# A minibinder against the C-terminal domain of primosomal protein N

The surface covered by this binder is mostly helical, a mix of aliphatic and aromatic side chains bordered by charged residues, strands and loops. It belongs to a primosomal protein N C-terminal domain-containing protein from a Clostridiales bacterium. The 74-residue minibinder meets it with helices 1 and 3.

Target sequence: MYETENIIRKALNYPPYMDMLQIRILSYNEEKVKKVARKLKLTFDKMKEELLEKQREILENMNIDEDIRKRRIIEDNILKLKNMRIYDEVPFRIDKIMNQYYWKIIIKCNLNTYIAKAISYVVEKMGTDKDPLISVDLNPQNI

Starting binder: MDDREIIMEQFEEQDKAVDKAAKLIQRDGKKHDKKHDDDDDKDDDGKDDKKHKRKYSAKNVIKKLEKKALKRQQ

In silico complex, binder last:
């Protein structure tokens, strides 16, 4: 039964070795930060849904003898996508002196090159060079 | 080598999925706040990293994220 496994994972607080990414969105304009953060959250959700659907389709159409290595890669991608937790956007900081508003999105995942690339594509598509600024911090250990 | 080809195919699928997701979400929010008709037509953008080369350029942050992820895959 899986209850023992769940207990161990909770006791260790990172089953298995979850990474945390903090996506920060900042601007002088709070409404713009909120809008972009919302769109980022929804885009991450949709991307995860789309990728899971495609990866499962590839796996279903693959012959068992066709390519064992490709099968294992696709299975790992699916596992990592399923374990990816994308939290709702929340306000994070207000710098009243600089009049800057920060919002964040937390993503917990088993980070590898596949997941990192997927997140990177979303940030690239939604990011701007000017405003709002979007940054990503892996495992913000301070604090 | 086959692993490289498989991995590149998966990255292409990710790019398509993200494009689709981004378009769907923009359609939902639906405005023309994104008309950006002068930035993308300039095409000296091949050097965006030189404009904001500083710190919060999305391209630089993404590169660091991918680099860190690669190190953790051992």
């Amino acid at each position: 039964m899986y209850e023992t496994e769940n207990i161990i994972r909770k006791a260790l607080n990172y089953p298995p070795y979850m990474d945390m990414l903090q996506i920060r969105i900042l601007s002088y304009n709070e409404e713009k930060v909120k809008k972009v953060a919302r769109k980022l959250k929804l885009t991450f959700d949709k991307m995860k849904e789309e990728l899971l659907e495609k990866q499962r389709e590839i796996l279903e159409n693959m012959n068992i003898d066709e390519d064992i290595r490709k099968r294992r890669i696709i299975e790992d991608n699916i596992l990592k996508l399923k374990n990816m937790r994308i939290y709702d956007e929340v306000p994070f900081r207000i710098d009243k002196i600089m009049n800057q508003y920060y919002w964040k999105i937390i993503i917990k995942c088993n980070l590898n090159t596949y997941i990192a690339k997927a997140i990177s594509y979303v940030v690239e598509k939604m990011g701007t060079d000017k405003d709002p600024l979007i940054s990503v911090d892996l495992n913000p250990q301070n604090i | 080598m086959d692993d490289r080809e498989i991995i590149m195919e998966q990255f292409e699928e990710q790019d398509k999925a993200v494009d689709k997701a981004a378009k769907l979400i923009q359609r939902d929010g639906k405005k023309h706040d994104k008309k950006h008709d002068d930035d993308d037509d300039k095409d000296d953008d091949g050097k965006d990293d030189k404009k904001h080369k500083r710190k919060y350029s999305a391209k630089n942050v993404i590169k660091k994220l991918e680099k860190k992820a690669l190190k953790r895959q051992q």

All structures and effects on binding are computational judgments of a predicted interface, not measurements. Each mutant carries two binder replacements and is compared with the parent, the best design so far, so neither replacement can be judged alone.

## Helix 1 and its charged border

With E13D and A17F, predicted binding deteriorates sharply. In the parent, Glu13 forms a salt bridge with target Lys54 and Ala17 rests on target Leu51. The mutant has no reliable pose; the shorter acid may not reach, or the ring may not fit.

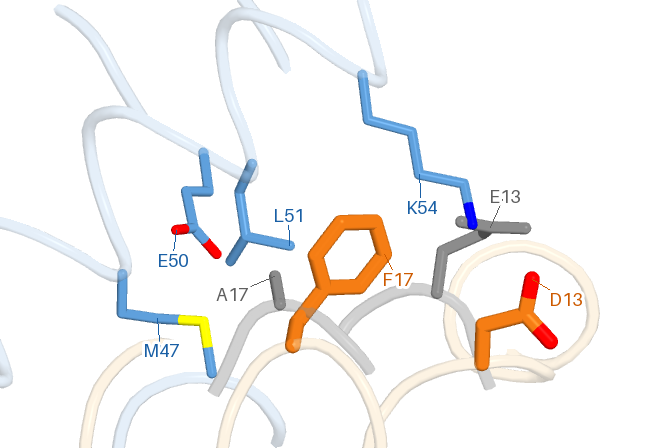
E13D and A17F near target Met47, Glu50, Leu51 and Lys54, with old side chains gray, new ones orange and target residues blue. Here and below, any dashes link polar atoms that lie close in one sampled model; only those that persist from model to model count as bonds in the text.

The I6M, D39T mutant, modelled with the target, seems a weaker binder. Ile6 lies against target Lys70 and Ile73, whereas methionine keeps only Lys70 and the pose shifts. Loop position 39 makes no lasting contact in either form.

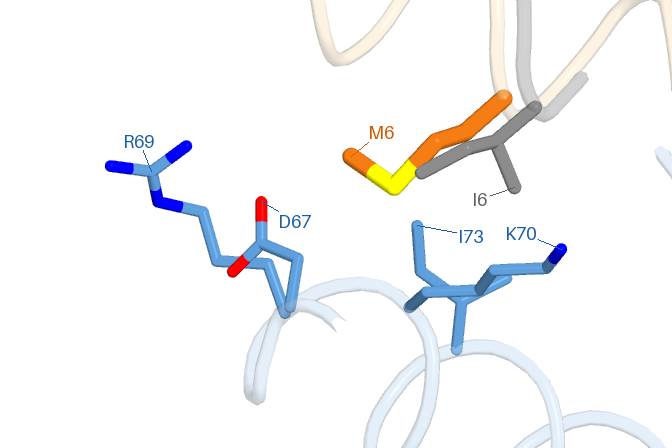
I6M beside target Arg69, Lys70 and Ile73.

Swapped into the parent, D19Y and K20N severely impair predicted binding. Salt bridges to target Lys125 and Glu50 disappear, as neither new residue is charged. Tyr19 settles against target Tyr121, Asn20 finds no steady partner, and the binder shifts.

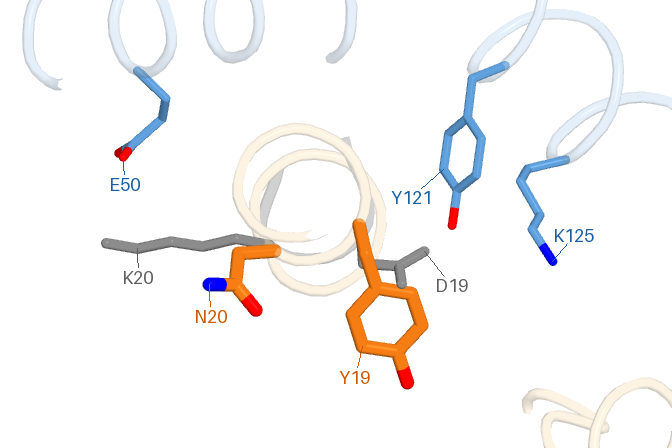
D19Y and K20N with target Glu50, Tyr121 and Lys125.

The I6S, I62K mutant shows greatly reduced binding in the model. No dependable pose emerges. Both replacements remove a hydrophobic side chain, one from target Lys70 and Ile73, the other from target Ser120 and Glu124, which plausibly weakens both helices' hold.

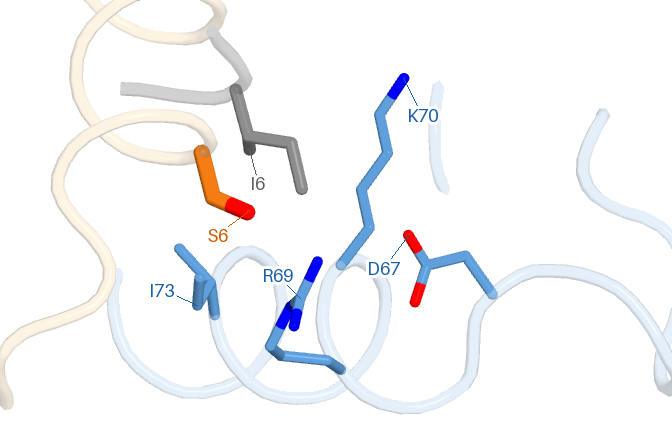
I6S near target Arg69, Lys70 and Ile73.

E13W with K20Y is a heavy predicted loss. Aromatic rings cannot reproduce the parent's salt bridges to target Lys54 and Glu50, although the mutant's placement is too uncertain to show what they do instead.

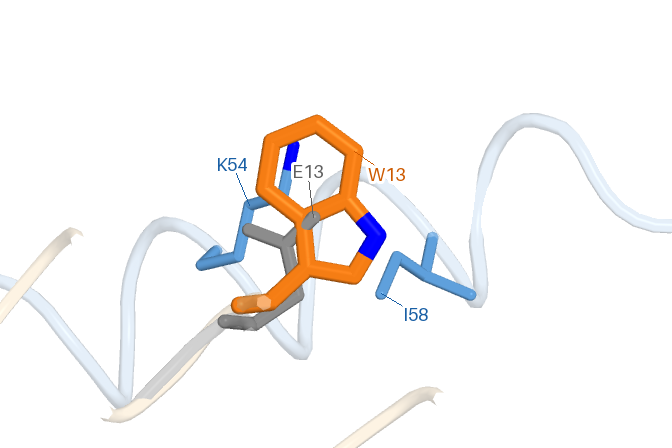
E13W beside target Lys54 and Ile58.

In silico, the affinity of the D3Y, A21E mutant declines, and it docks differently. Position 3 leaves its salt bridge with target Arg69 for target Thr43 and Lys46, while position 21 moves from target Lys46 and Met47 to Ile73. A charge may be unwelcome where Ala21 lay against methionine.

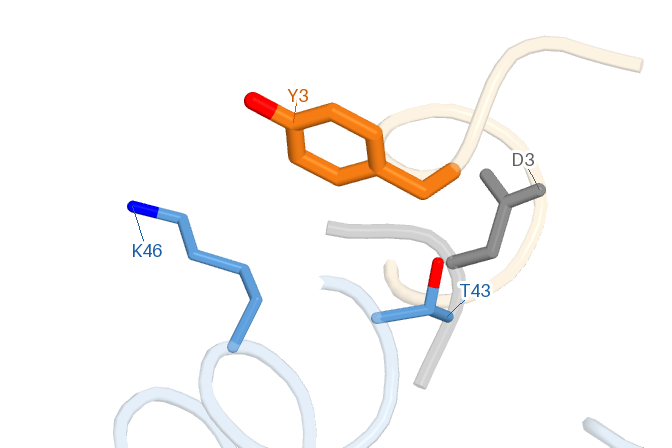
D3Y with target Thr43 and Lys46, the old binder laid onto the new pose.

After D15E and L70Y, predicted binding remains comparable. Glu15 leans on target Tyr121 as aspartate did, while Tyr70 only grazes target Thr113, suggesting that the closer contact of Leu70 matters little. The starting design remains the parent.

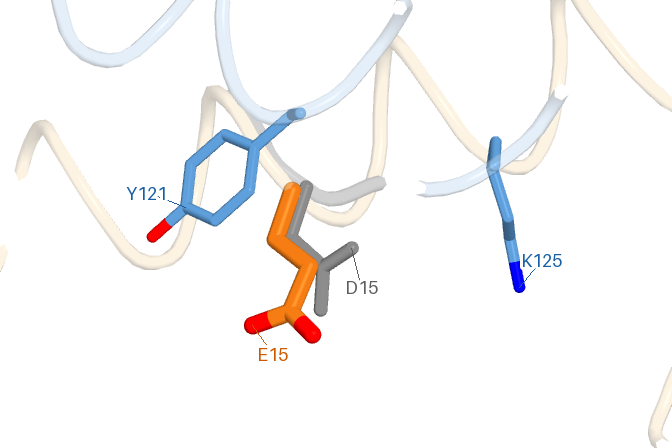
D15E near target Tyr121 and Lys125.

## Packing along helices 1 and 3

The modelled I7Q, A17I mutant appears to be a stronger binder. Gln7 hydrogen-bonds to target Thr113, where isoleucine had no steady contact. Ile17 extends alanine's contact with target Leu51 to Glu50 and Lys54, probably burying more nonpolar surface. The gain comes despite the loss of the salt bridge from Lys20 to target Glu50, and this mutant becomes the parent.

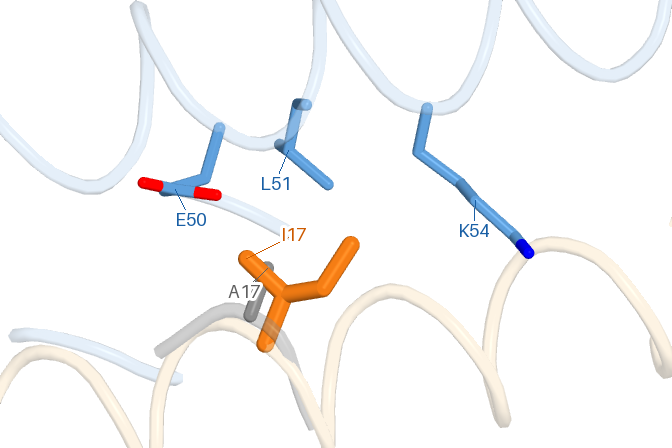
A17I among target Glu50, Leu51 and Lys54.

Introduced into this parent, A21I and I62F boost predicted binding. Ala21 touched only target Lys46; isoleucine also reaches Thr43, Met47 and Glu50, apparently filling spare room. Position 62 moves from target Ser120 to Ala116 and Lys117, whose hydrocarbon portions suit a phenyl ring. Both replacements are carried forward.

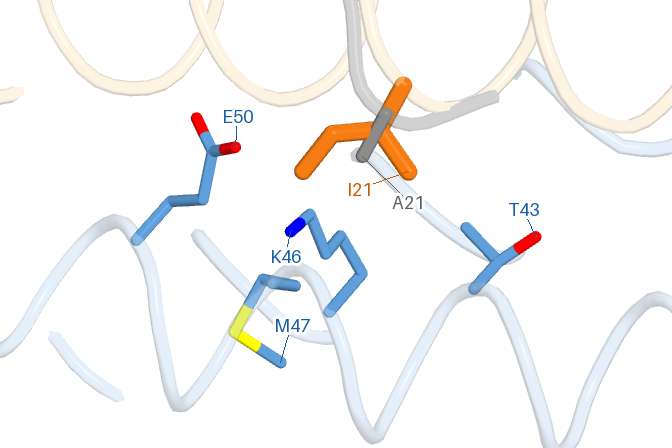
A21I among target Thr43, Lys46, Met47 and Glu50.

The A22Y, A69S mutant shows reduced computed binding. Tyr22 adds target Met126 to alanine's contact with Lys125. Ser69, however, barely reaches target Thr113, whereas Ala69 nestled against Leu111, Asn112 and Thr113. A hydroxyl may suit that niche less well than a bare methyl.

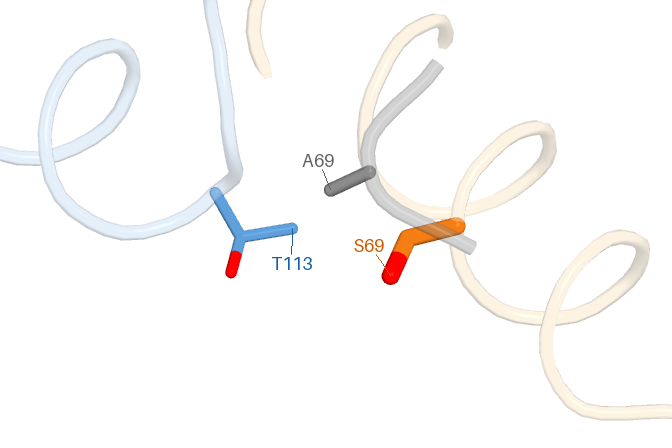
A69S beside target Thr113, the old binder laid onto the new pose.

F11I with D28L is a major loss for predicted binding, and leaves no trustworthy pose. Phe11 lies against target Thr113 and Lys117, a surface that isoleucine may cover poorly. Asp28 sits in a loop with no steady target contact.

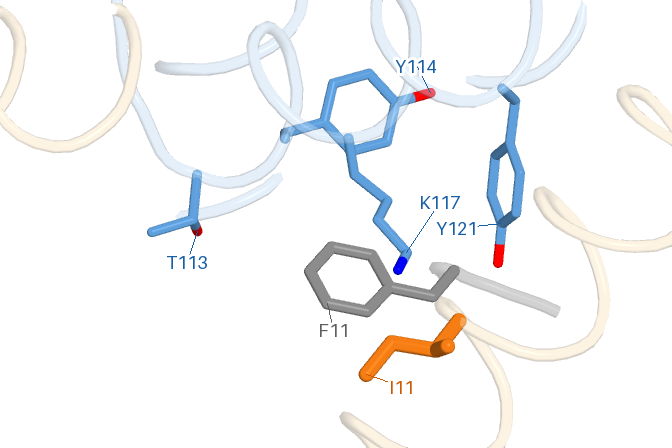
F11I near target Thr113, Tyr114, Lys117 and Tyr121, the mutant laid onto the parent's pose.

The computed affinity of the E13Y, D15N mutant falls far below the parent's. Tyr13 keeps target Lys54 and adds Ile58, but loses glutamate's hydrogen bond to target Gln55. Asn15 stays on target Tyr121 and trades a salt bridge with Lys125 for a hydrogen bond to Lys117. Every replacement of Glu13 so far accompanies a large decline, suggesting that its length and charge both count.

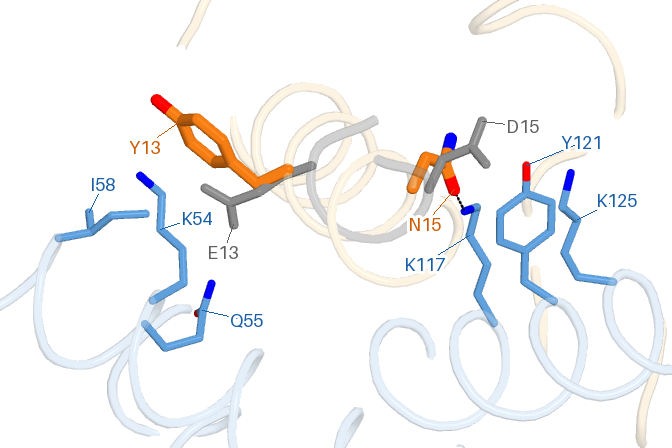
E13Y and D15N with target Lys54, Gln55, Ile58, Lys117, Tyr121 and Lys125.

With I25M and L65A, modelled binding deteriorates and the pose shifts. Met25 preserves isoleucine's contacts with target Lys39, Leu42 and Thr43. The likelier cause is Ala65, which merely brushes the hydrophobic patch of target Leu21, Ala116, Ile119 and Leu138 that leucine filled.

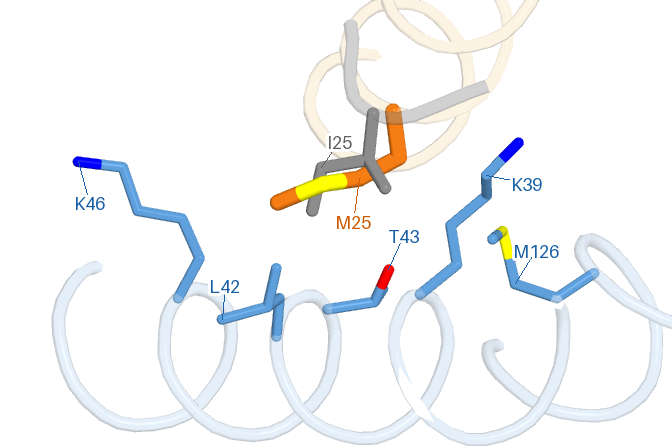
I25M near target Lys39, Leu42 and Thr43.

In its modelled complex, the Q14M, L65Y mutant seems to bind more weakly. Met14 still lies among target Leu51, Tyr114, Ala118 and Tyr121 and adds Lys117, but lacks glutamine's hydrogen bond to the Tyr114 backbone. Tyr65 exchanges target Ile119 for Val136, perhaps sitting less deeply than leucine.

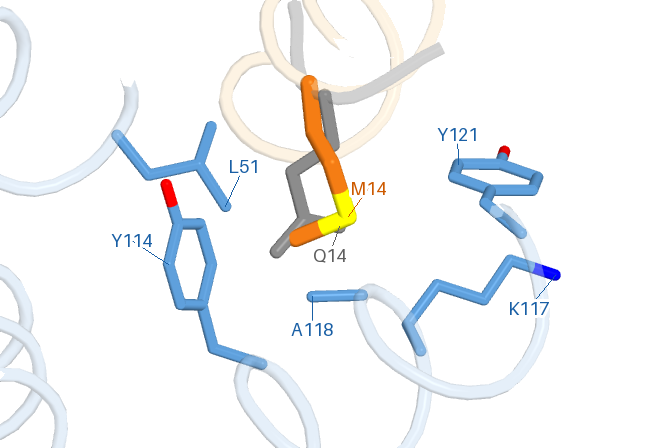
Q14M among target Leu51, Tyr114, Lys117, Ala118 and Tyr121.

## Around target Met47, Leu51 and Tyr121

Placed in the parent, I17W and V18L are predicted to impair binding severely. Trp17 retains target Lys54 but loses Leu51. Leu18 keeps target Tyr121 and gives up Val122 for Met47, Leu51 and Ala118. The larger pair may crowd this part of the interface.

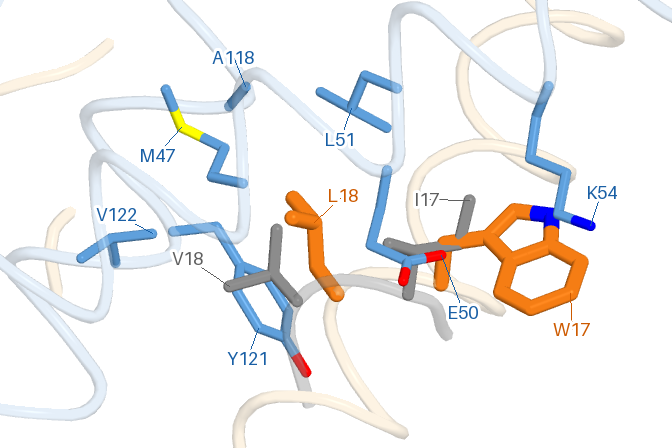
I17W and V18L with target Met47, Leu51, Lys54, Ala118, Tyr121 and Val122.

The D19E, I21L mutant shows essentially unchanged predicted binding. Glu19 maintains the salt bridge to target Lys125, and Leu21 keeps target Lys46, Met47 and Glu50, losing only Thr43. Both conserve the original chemistry, and the parent stands.

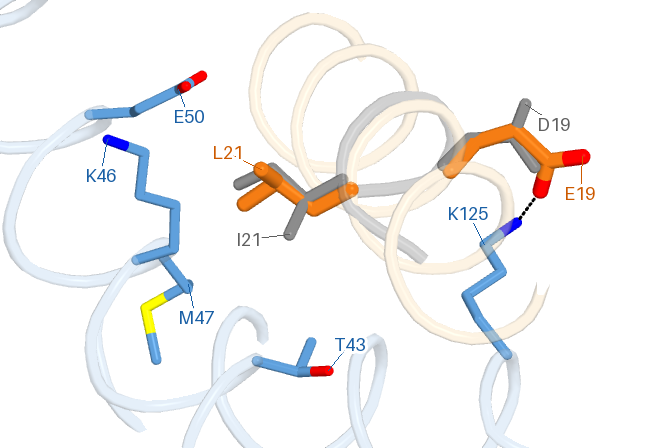
D19E and I21L with target Thr43, Lys46, Met47, Glu50 and Lys125.

V18L with D48F is a loss for computed binding. Leu18 again leaves target Val122 for Met47, Leu51 and Ala118, while position 48 in helix 3 swaps a salt bridge with target Lys130 for contact with target Tyr28. Both Leu18 mutants decline, hinting that valine fits better despite touching fewer residues.

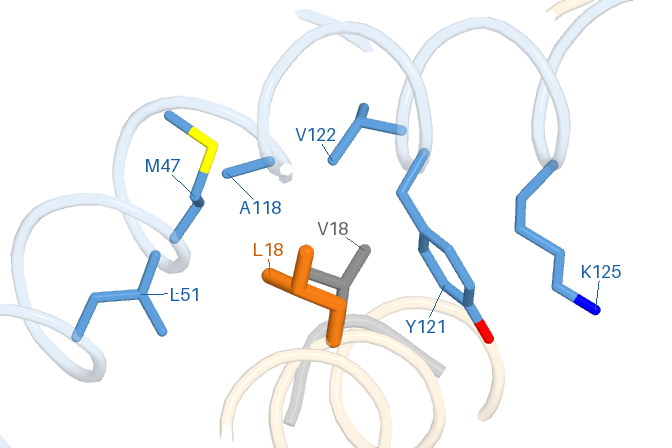
V18L among target Met47, Leu51, Ala118, Tyr121 and Val122.

In silico, the affinity of the I17L, I21V mutant drops steeply, and no convincing pose remains. Leucine changes the branching against target Leu51 and Lys54, and valine shortens the reach toward target Met47. The parent's contacts do not explain so large an effect from such modest changes.

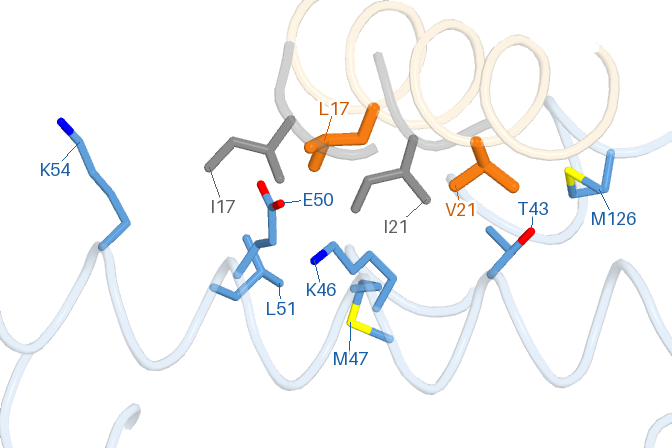
I17L and I21V near target Met47, Leu51 and Lys54, the mutant laid onto the parent's pose.

After D15G and S57R, predicted binding improves. Arg57 reaches from helix 3 to hydrogen-bond with the backbone of target Asp129, where serine had no steady contact. Nearby, binder Arg54 and Lys55 engage target Glu124. Gly15 scarcely touches target Tyr121 and forfeits the salt bridge to Lys125, so those contacts appear dispensable. Both replacements are kept.

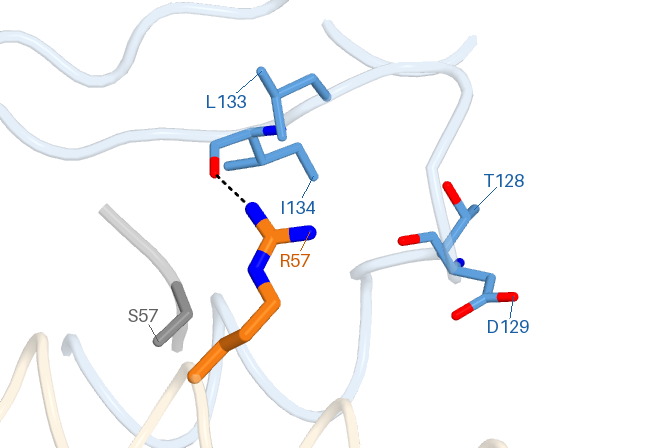
S57R near target Thr128, Asp129, Leu133 and Ile134.

## The complete interface

The best design combines I7Q, D15G, A17I, A21I, S57R and I62F. It has a confidently modelled interface and is predicted to bind far better than the starting binder.

Final binder: MDDREIQMEQFEEQGKIVDKIAKLIQRDGKKHDKKHDDDDDKDDDGKDDKKHKRKYRAKNVFKKLEKKALKRQQ

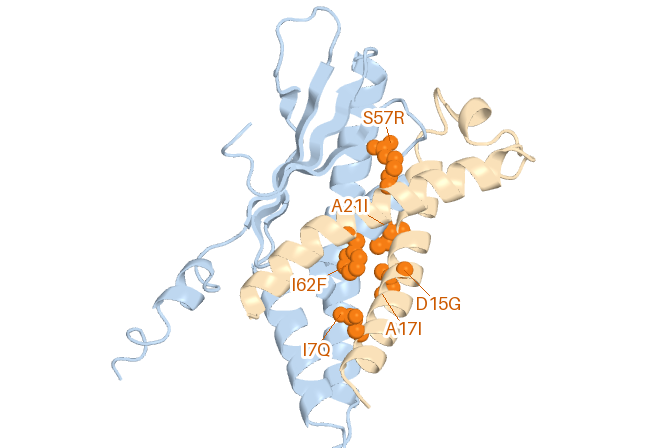
The final complex, with the target pale blue, the binder pale orange and side chains that differ from the start as orange spheres.

On helix 1, the predictions favor medium-sized aliphatic side chains: isoleucine at 17 against target Leu51, valine at 18 against target Val122, and isoleucine or leucine at 21 against target Met47. Ile6, Phe11 and Ile25 extend this packing. Polar support comes from Gln7 to target Thr113, Glu13 to target Lys54 and Gln55, Gln14 to the target Tyr114 backbone, and an acid at 19 to target Lys125.

On helix 3, they favor leucine at 65 in the hydrophobic patch, phenylalanine at 62 over target Ala116 and Lys117, alanine at 69, and arginine at 57 reaching the target Asp129 loop.

With the caution that every replacement is seen in a pair, the predictions argue against replacing Glu13, putting aromatics at 17, enlarging Val18, charging 21 or 62, and resizing Leu65. They reward side chains that match the available space, rather than sheer bulk.